# A helical minibinder against a Planococcaceae competence protein

An arginine stands out at this site on a Planococcaceae competence protein, a positive charge on a helix that also presents valine, tyrosine and phenylalanine.

The target's sequence: MSRRKKLSLHYFMSINTLMLEPYMDGHRIFTRVIEDRSEFIAQDSPYGIISKTCGFYGGSLRQAIRYSQDAIGIPHKPPIIIGHEYGSPCVFFPISSPMRKDTTWFAFHGITFFEASDVPGSSIVHLANGLAVPVDVSIQSLTRQYVYSSFLIKYFEESRKSLRQQMFISDPSSVQRKYFTD

The starting binder, a 74-residue minibinder: DDFDFDDLDDLDDLDDLDDDLTDDEIIDLLERLLDAQDAFAAASDDADEVMAFLQYHTRVIFRIIEKVIARLTQ

All structures and binding effects here are predicted by computer, and none is measured in a laboratory. The binder meets the target with its second and third helices. Each mutant is compared with the parent, the best design so far. Mutations always occur at binder positions.

## The strands and the neighbouring helix

What happens with asparagine in place of Arg59 and tyrosine in place of Leu72? The mutant ranks far lower. In the parent, these third-helix residues rest on the target's Phe113 and Lys154, respectively. The mutant has no reliable placement, so its new contacts are unknown.

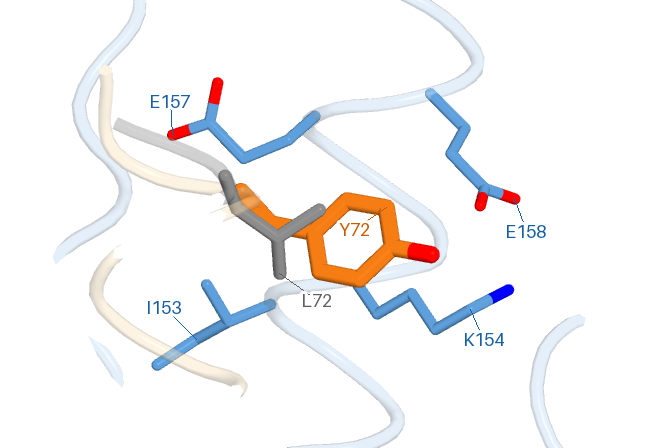
Tyrosine in place of Leu72, overlaid on the parent's pose near target Lys154 and Glu157, with the old side chain gray, the new orange and the target blue. Each close-up shows one of several predicted models, with close polar atoms joined by dashes; the text goes by what most predictions agree on, which may be fewer bonds.

And aspartate in place of Glu31, with isoleucine in place of Phe62? Predicted affinity is much lower, and the pose is uncertain. Glu31 lies against target Phe151, while Phe62 spans target Ile111 through Phe114 and Tyr146. Isoleucine may cover that patch poorly, though either mutation could contribute.

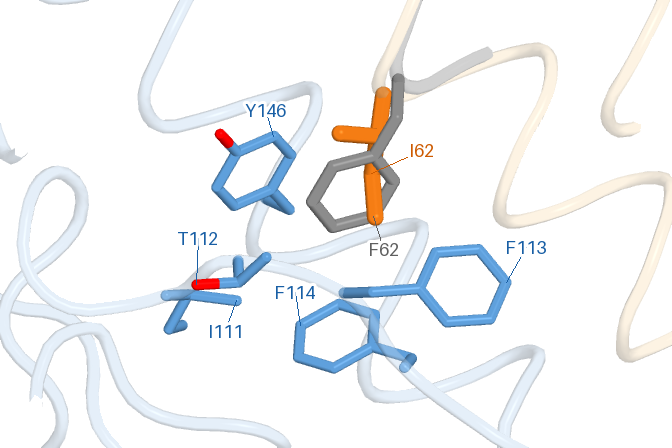
Isoleucine in place of Phe62, overlaid on the parent's pose beside target Ile111 through Phe114 and Tyr146.

How about valine in place of Ile27 and methionine in place of Gln37? This pair ranks much lower. On the second helix, Ile27 touches target Phe151 and Lys154, and Gln37 meets Gln140. Those contacts do not explain why the model cannot settle on a complex.

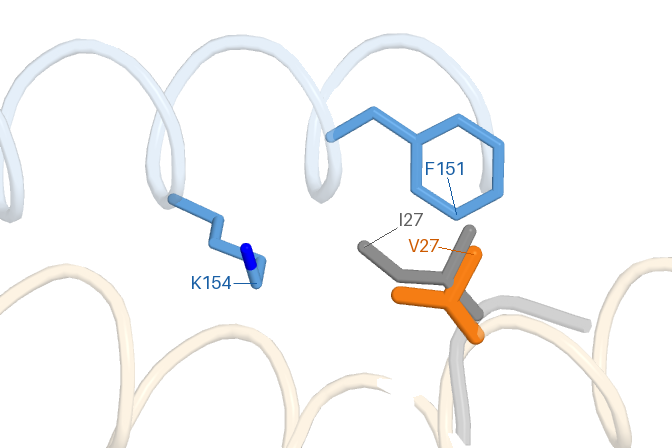
Valine in place of Ile27, overlaid on the parent's pose by target Phe151 and Lys154.

What of tyrosine in place of Asp38 and histidine in place of Gln55? Predicted affinity falls steeply, with no dependable pose. Asp38 forms a salt bridge with the target's arginine, Arg144, and Gln55 hydrogen-bonds to the backbone of target Phe114 and Ala116. Tyrosine lacks the charge, and histidine may miss the backbone geometry.

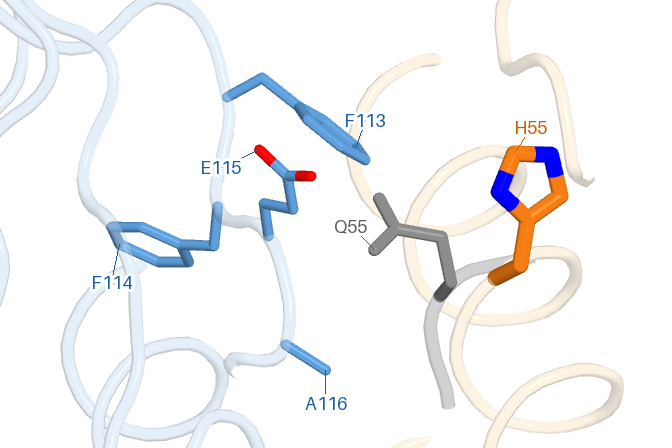
Histidine in place of Gln55, overlaid on the parent's pose along target Phe113 through Ala116.

## Around the target's Val147, Phe151 and Lys154

What follows from glutamate in place of Asp23, glutamine in place of Glu31 and valine in place of Ile61? The trio ranks far lower. The original residues contact target Lys154, Phe151 and Thr143, respectively. Glutamate retains a negative charge that sits near target Glu158 in the parent, but without a credible pose the cause stays open.

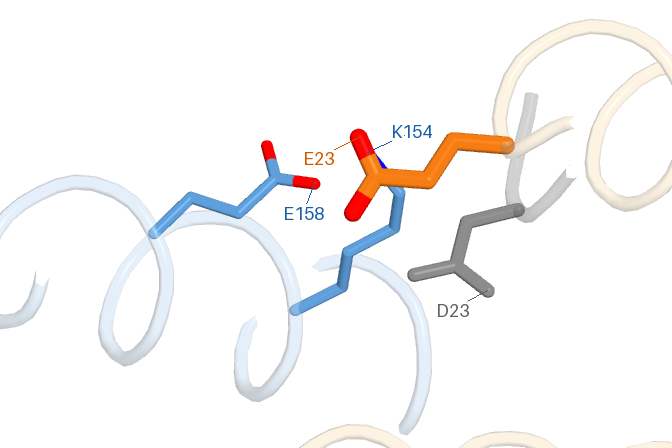
Glutamate in place of Asp23, overlaid on the parent's pose near target Lys154 and Glu158.

How does the binder fare with glutamine in place of Leu30 and glutamine in place of Ala41? It ranks much lower and cannot be placed reliably. Leu30 covers target Val147 and Phe151, whereas Ala41 only grazes Gln140. Burying a polar amide against that hydrophobic pair could be costly.

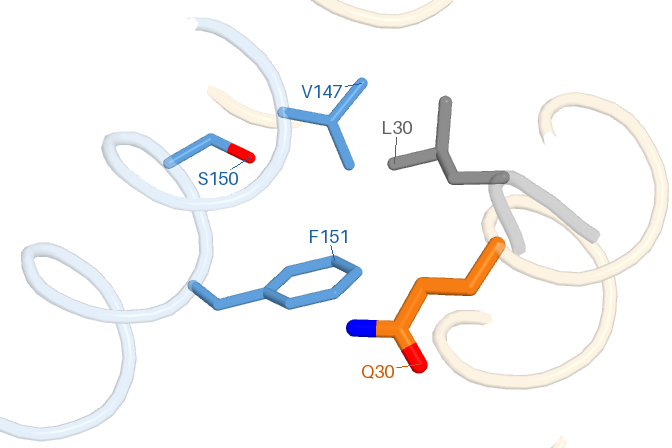
Glutamine in place of Leu30, overlaid on the parent's pose by target Val147, Ser150 and Phe151.

What about alanine in place of Asp23 and serine in place of Leu30? Predicted affinity is far lower, and the placement is doubtful. Alanine removes a possible repulsion from target Glu158, but also an acid beside Lys154. Serine offers little to replace leucine's hydrophobic surface.

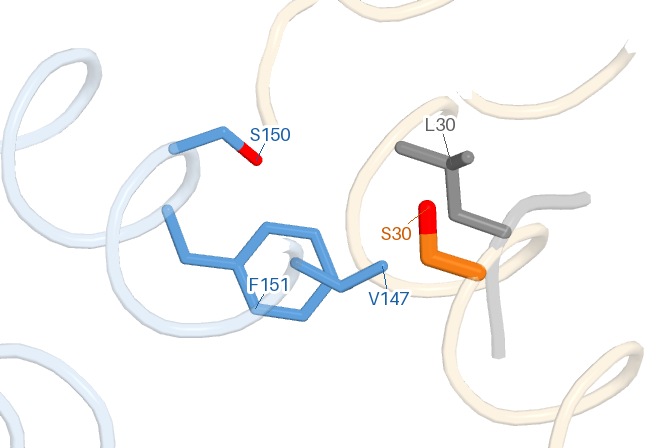
Serine in place of Leu30, overlaid on the parent's pose by target Val147, Ser150 and Phe151.

Suppose we put valine in place of Ile27, valine in place of Ala41 and isoleucine in place of Leu72? The mutant ranks far below the parent, with no convincing pose. Ile27 and Leu72 both touch target Lys154. The replacements remain hydrophobic, and the old contacts offer no clear explanation.

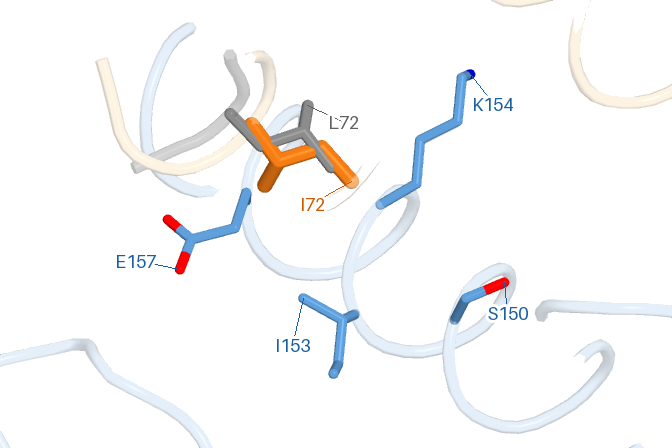
Isoleucine in place of Leu72, overlaid on the parent's pose near target Ile153, Lys154 and Glu157.

What comes of methionine in place of Ile27 and glutamate in place of Asp38? Predicted affinity drops sharply, leaving the pose unresolved. Methionine is still hydrophobic, like the residue facing target Phe151, and glutamate could still pair with Arg144. Shape and reach may matter as well as chemical class.

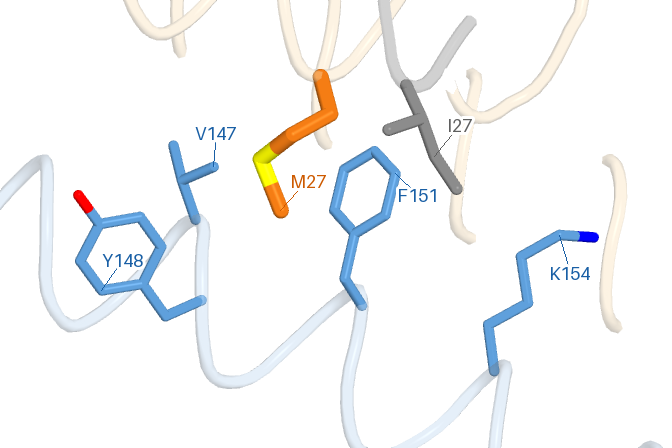
Methionine in place of Ile27, near target Val147, Tyr148, Phe151 and Lys154.

And aspartate in place of Ile27, tyrosine in place of Arg59 and aspartate in place of Leu72? This combination ranks much lower and yields no trustworthy complex. The acids might attract target Lys154, but they sacrifice hydrocarbon that lies along it and Phe151. Tyrosine's effect beside target Phe113 cannot be separated out.

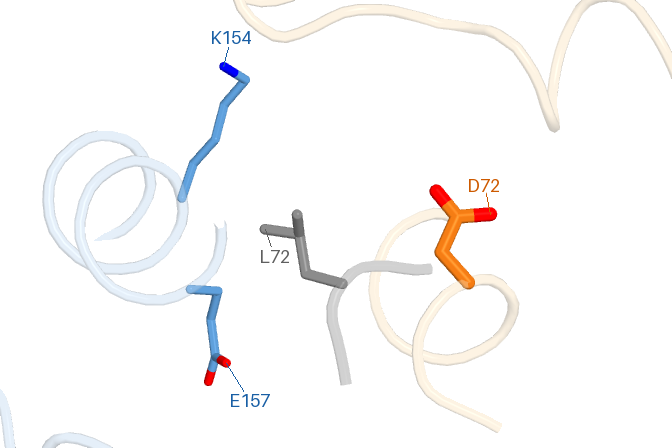
Aspartate in place of Leu72, overlaid on the parent's pose near target Lys154 and Glu157.

## Around the target's Arg144

What do we get from isoleucine in place of Leu30, valine in place of Leu34 and phenylalanine in place of Asp35? We get much lower predicted affinity and an uncertain pose. Leu34 nestles against target Thr143, Arg144 and Val147, and Asp35 pairs with Arg144. Phenylalanine cannot keep that salt bridge, and isoleucine and valine, branched near the backbone, may fit differently from leucine.

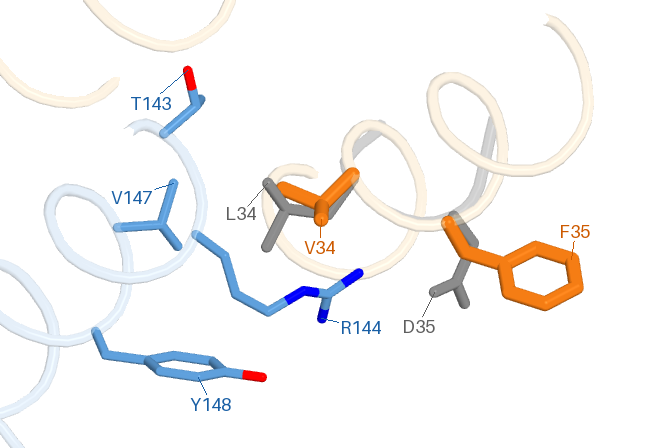
Valine in place of Leu34 and phenylalanine in place of Asp35, overlaid on the parent's pose by target Arg144 and Val147.

What about glycine in place of Asp35 and glycine in place of Ala41? The mutant ranks far lower, without a settled placement. It gives up an acid that pairs with target Arg144, and the flexible glycines may also loosen the second helix.

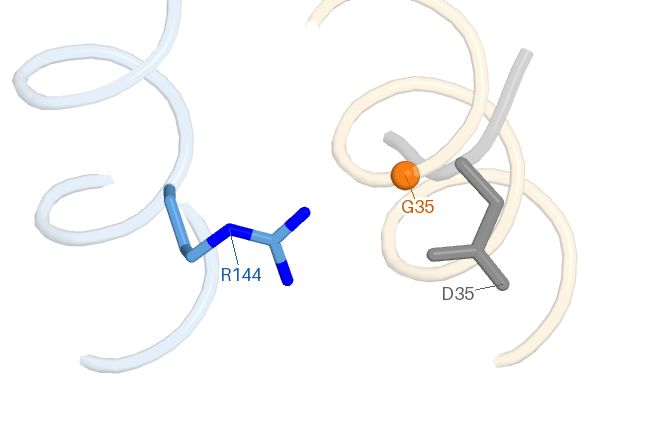
Glycine in place of Asp35, overlaid on the parent's pose beside target Arg144.

Where do we land with aspartate in place of Glu31, lysine in place of Leu34 and phenylalanine in place of Ile69? Predicted affinity is far lower, and no reliable pose emerges. Lysine would bring a positive charge next to target Arg144. Phenylalanine might also crowd the spot where Ile69 meets target Phe108 and Ile153.

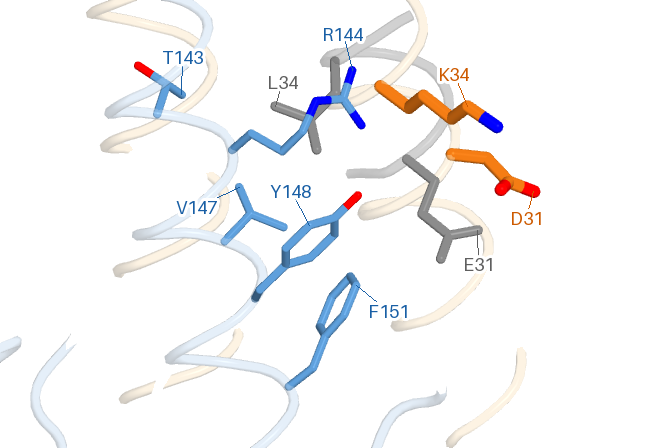
Lysine in place of Leu34 and aspartate in place of Glu31, overlaid on the parent's pose near target Arg144 and Phe151.

## The ends and middle of the interface

What happens with alanine in place of Met51 and phenylalanine in place of Val68? The mutant ranks higher and becomes the parent. On the third helix, Ala51 only brushes target Ala116, which methionine packed against. Phe68 reaches target Lys154, where valine had no lasting target contact, and binder Ile69 now touches Ser150. A ring lying along lysine's hydrocarbon stem is a plausible gain, though neither mutation is tested alone.

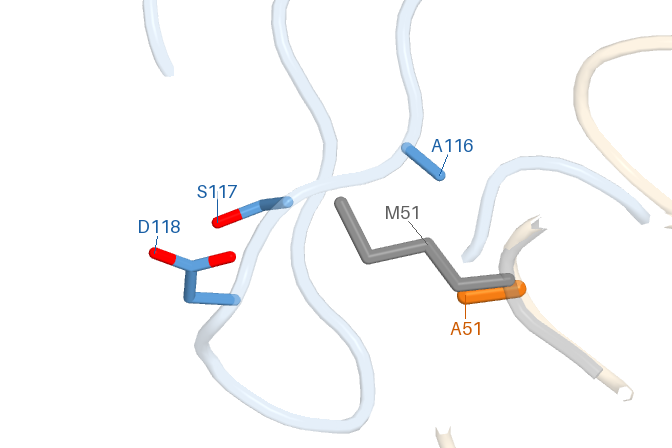
Alanine in place of Met51, beside target Ala116, Ser117 and Asp118.

How does this parent take valine in place of Ile27, methionine in place of Gln37 and histidine in place of Leu54? Predicted affinity is higher, and all three are carried forward. Val27 keeps target Phe151 and Lys154, and His54 keeps Ile139 and Gln140. Met37 settles against target Gln140 and Thr143, which glutamine only skims in this parent, perhaps improving the fit. Binder Asp38 gains a hydrogen bond to Gln140, while Asp24 comes near the like-charged target Glu158. Val27 and Met37 ranked far lower as a pair earlier, so their effect appears to depend on the accompanying residues.

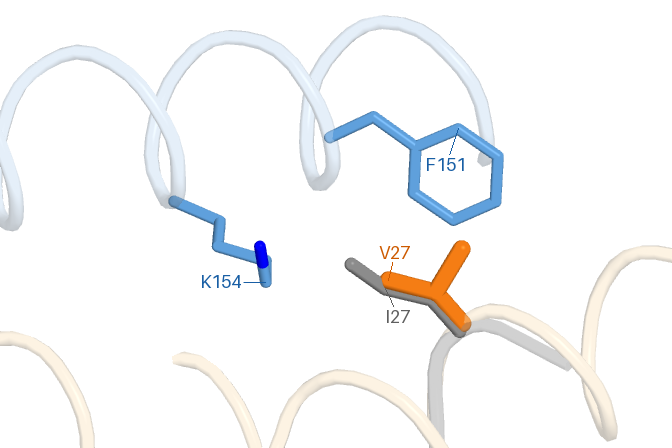
Valine in place of Ile27, beside target Phe151 and Lys154.

What of valine in place of Phe62 and tyrosine in place of Leu72? The mutant ranks lower, so the parent stays. Val62 retains target Phe114 and Tyr146 but loses Ile111, Thr112 and Phe113. Tyr72 keeps target Lys154 and adds Glu157, and binder Gln55 picks up Glu115. These additions apparently do not offset the missing ring, consistent with the earlier isoleucine mutant, although position 62 is never changed alone.

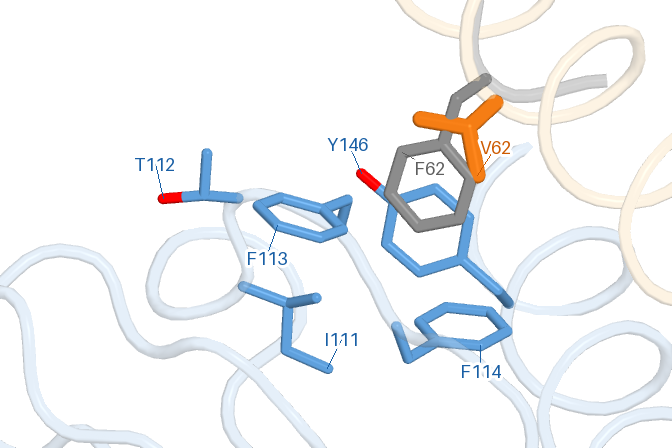
Valine in place of Phe62, beside target Ile111 through Phe114 and Tyr146.

## The whole interface

The best design carries Val27, Met37, Ala51, His54 and Phe68. It ranks far higher than the start, and its interface is predicted with confidence.

Its sequence: DDFDFDDLDDLDDLDDLDDDLTDDEIVDLLERLLDAMDAFAAASDDADEVAAFHQYHTRVIFRIIEKFIARLTQ

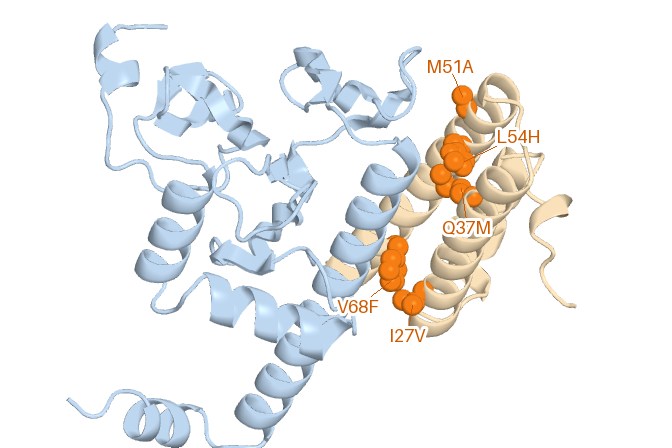
The final complex, with the target pale blue, the binder pale orange and side chains that differ from the start as orange spheres.

What does this target want? The predictions favor hydrophobic side chains at binder positions 27, 30 and 34, along the target's Val147 and Phe151, with methionine at 37 and histidine at 54 beside Gln140. On the third helix, they favor Phe62 over the strand patch and Tyr146, isoleucines at 61, 65 and 69, and Phe68 and Leu72 against Lys154.

The best model's polar anchors are Asp38 with target Arg144 and Gln140, Asp24 with Lys154, Gln55 with the strand backbone, and Thr58 with Thr143. The predictions discourage shrinking Phe62, making positions 30 or 34 polar, and putting glycines in the second helix. Because mutations always come in groups, these preferences remain inferences about combinations.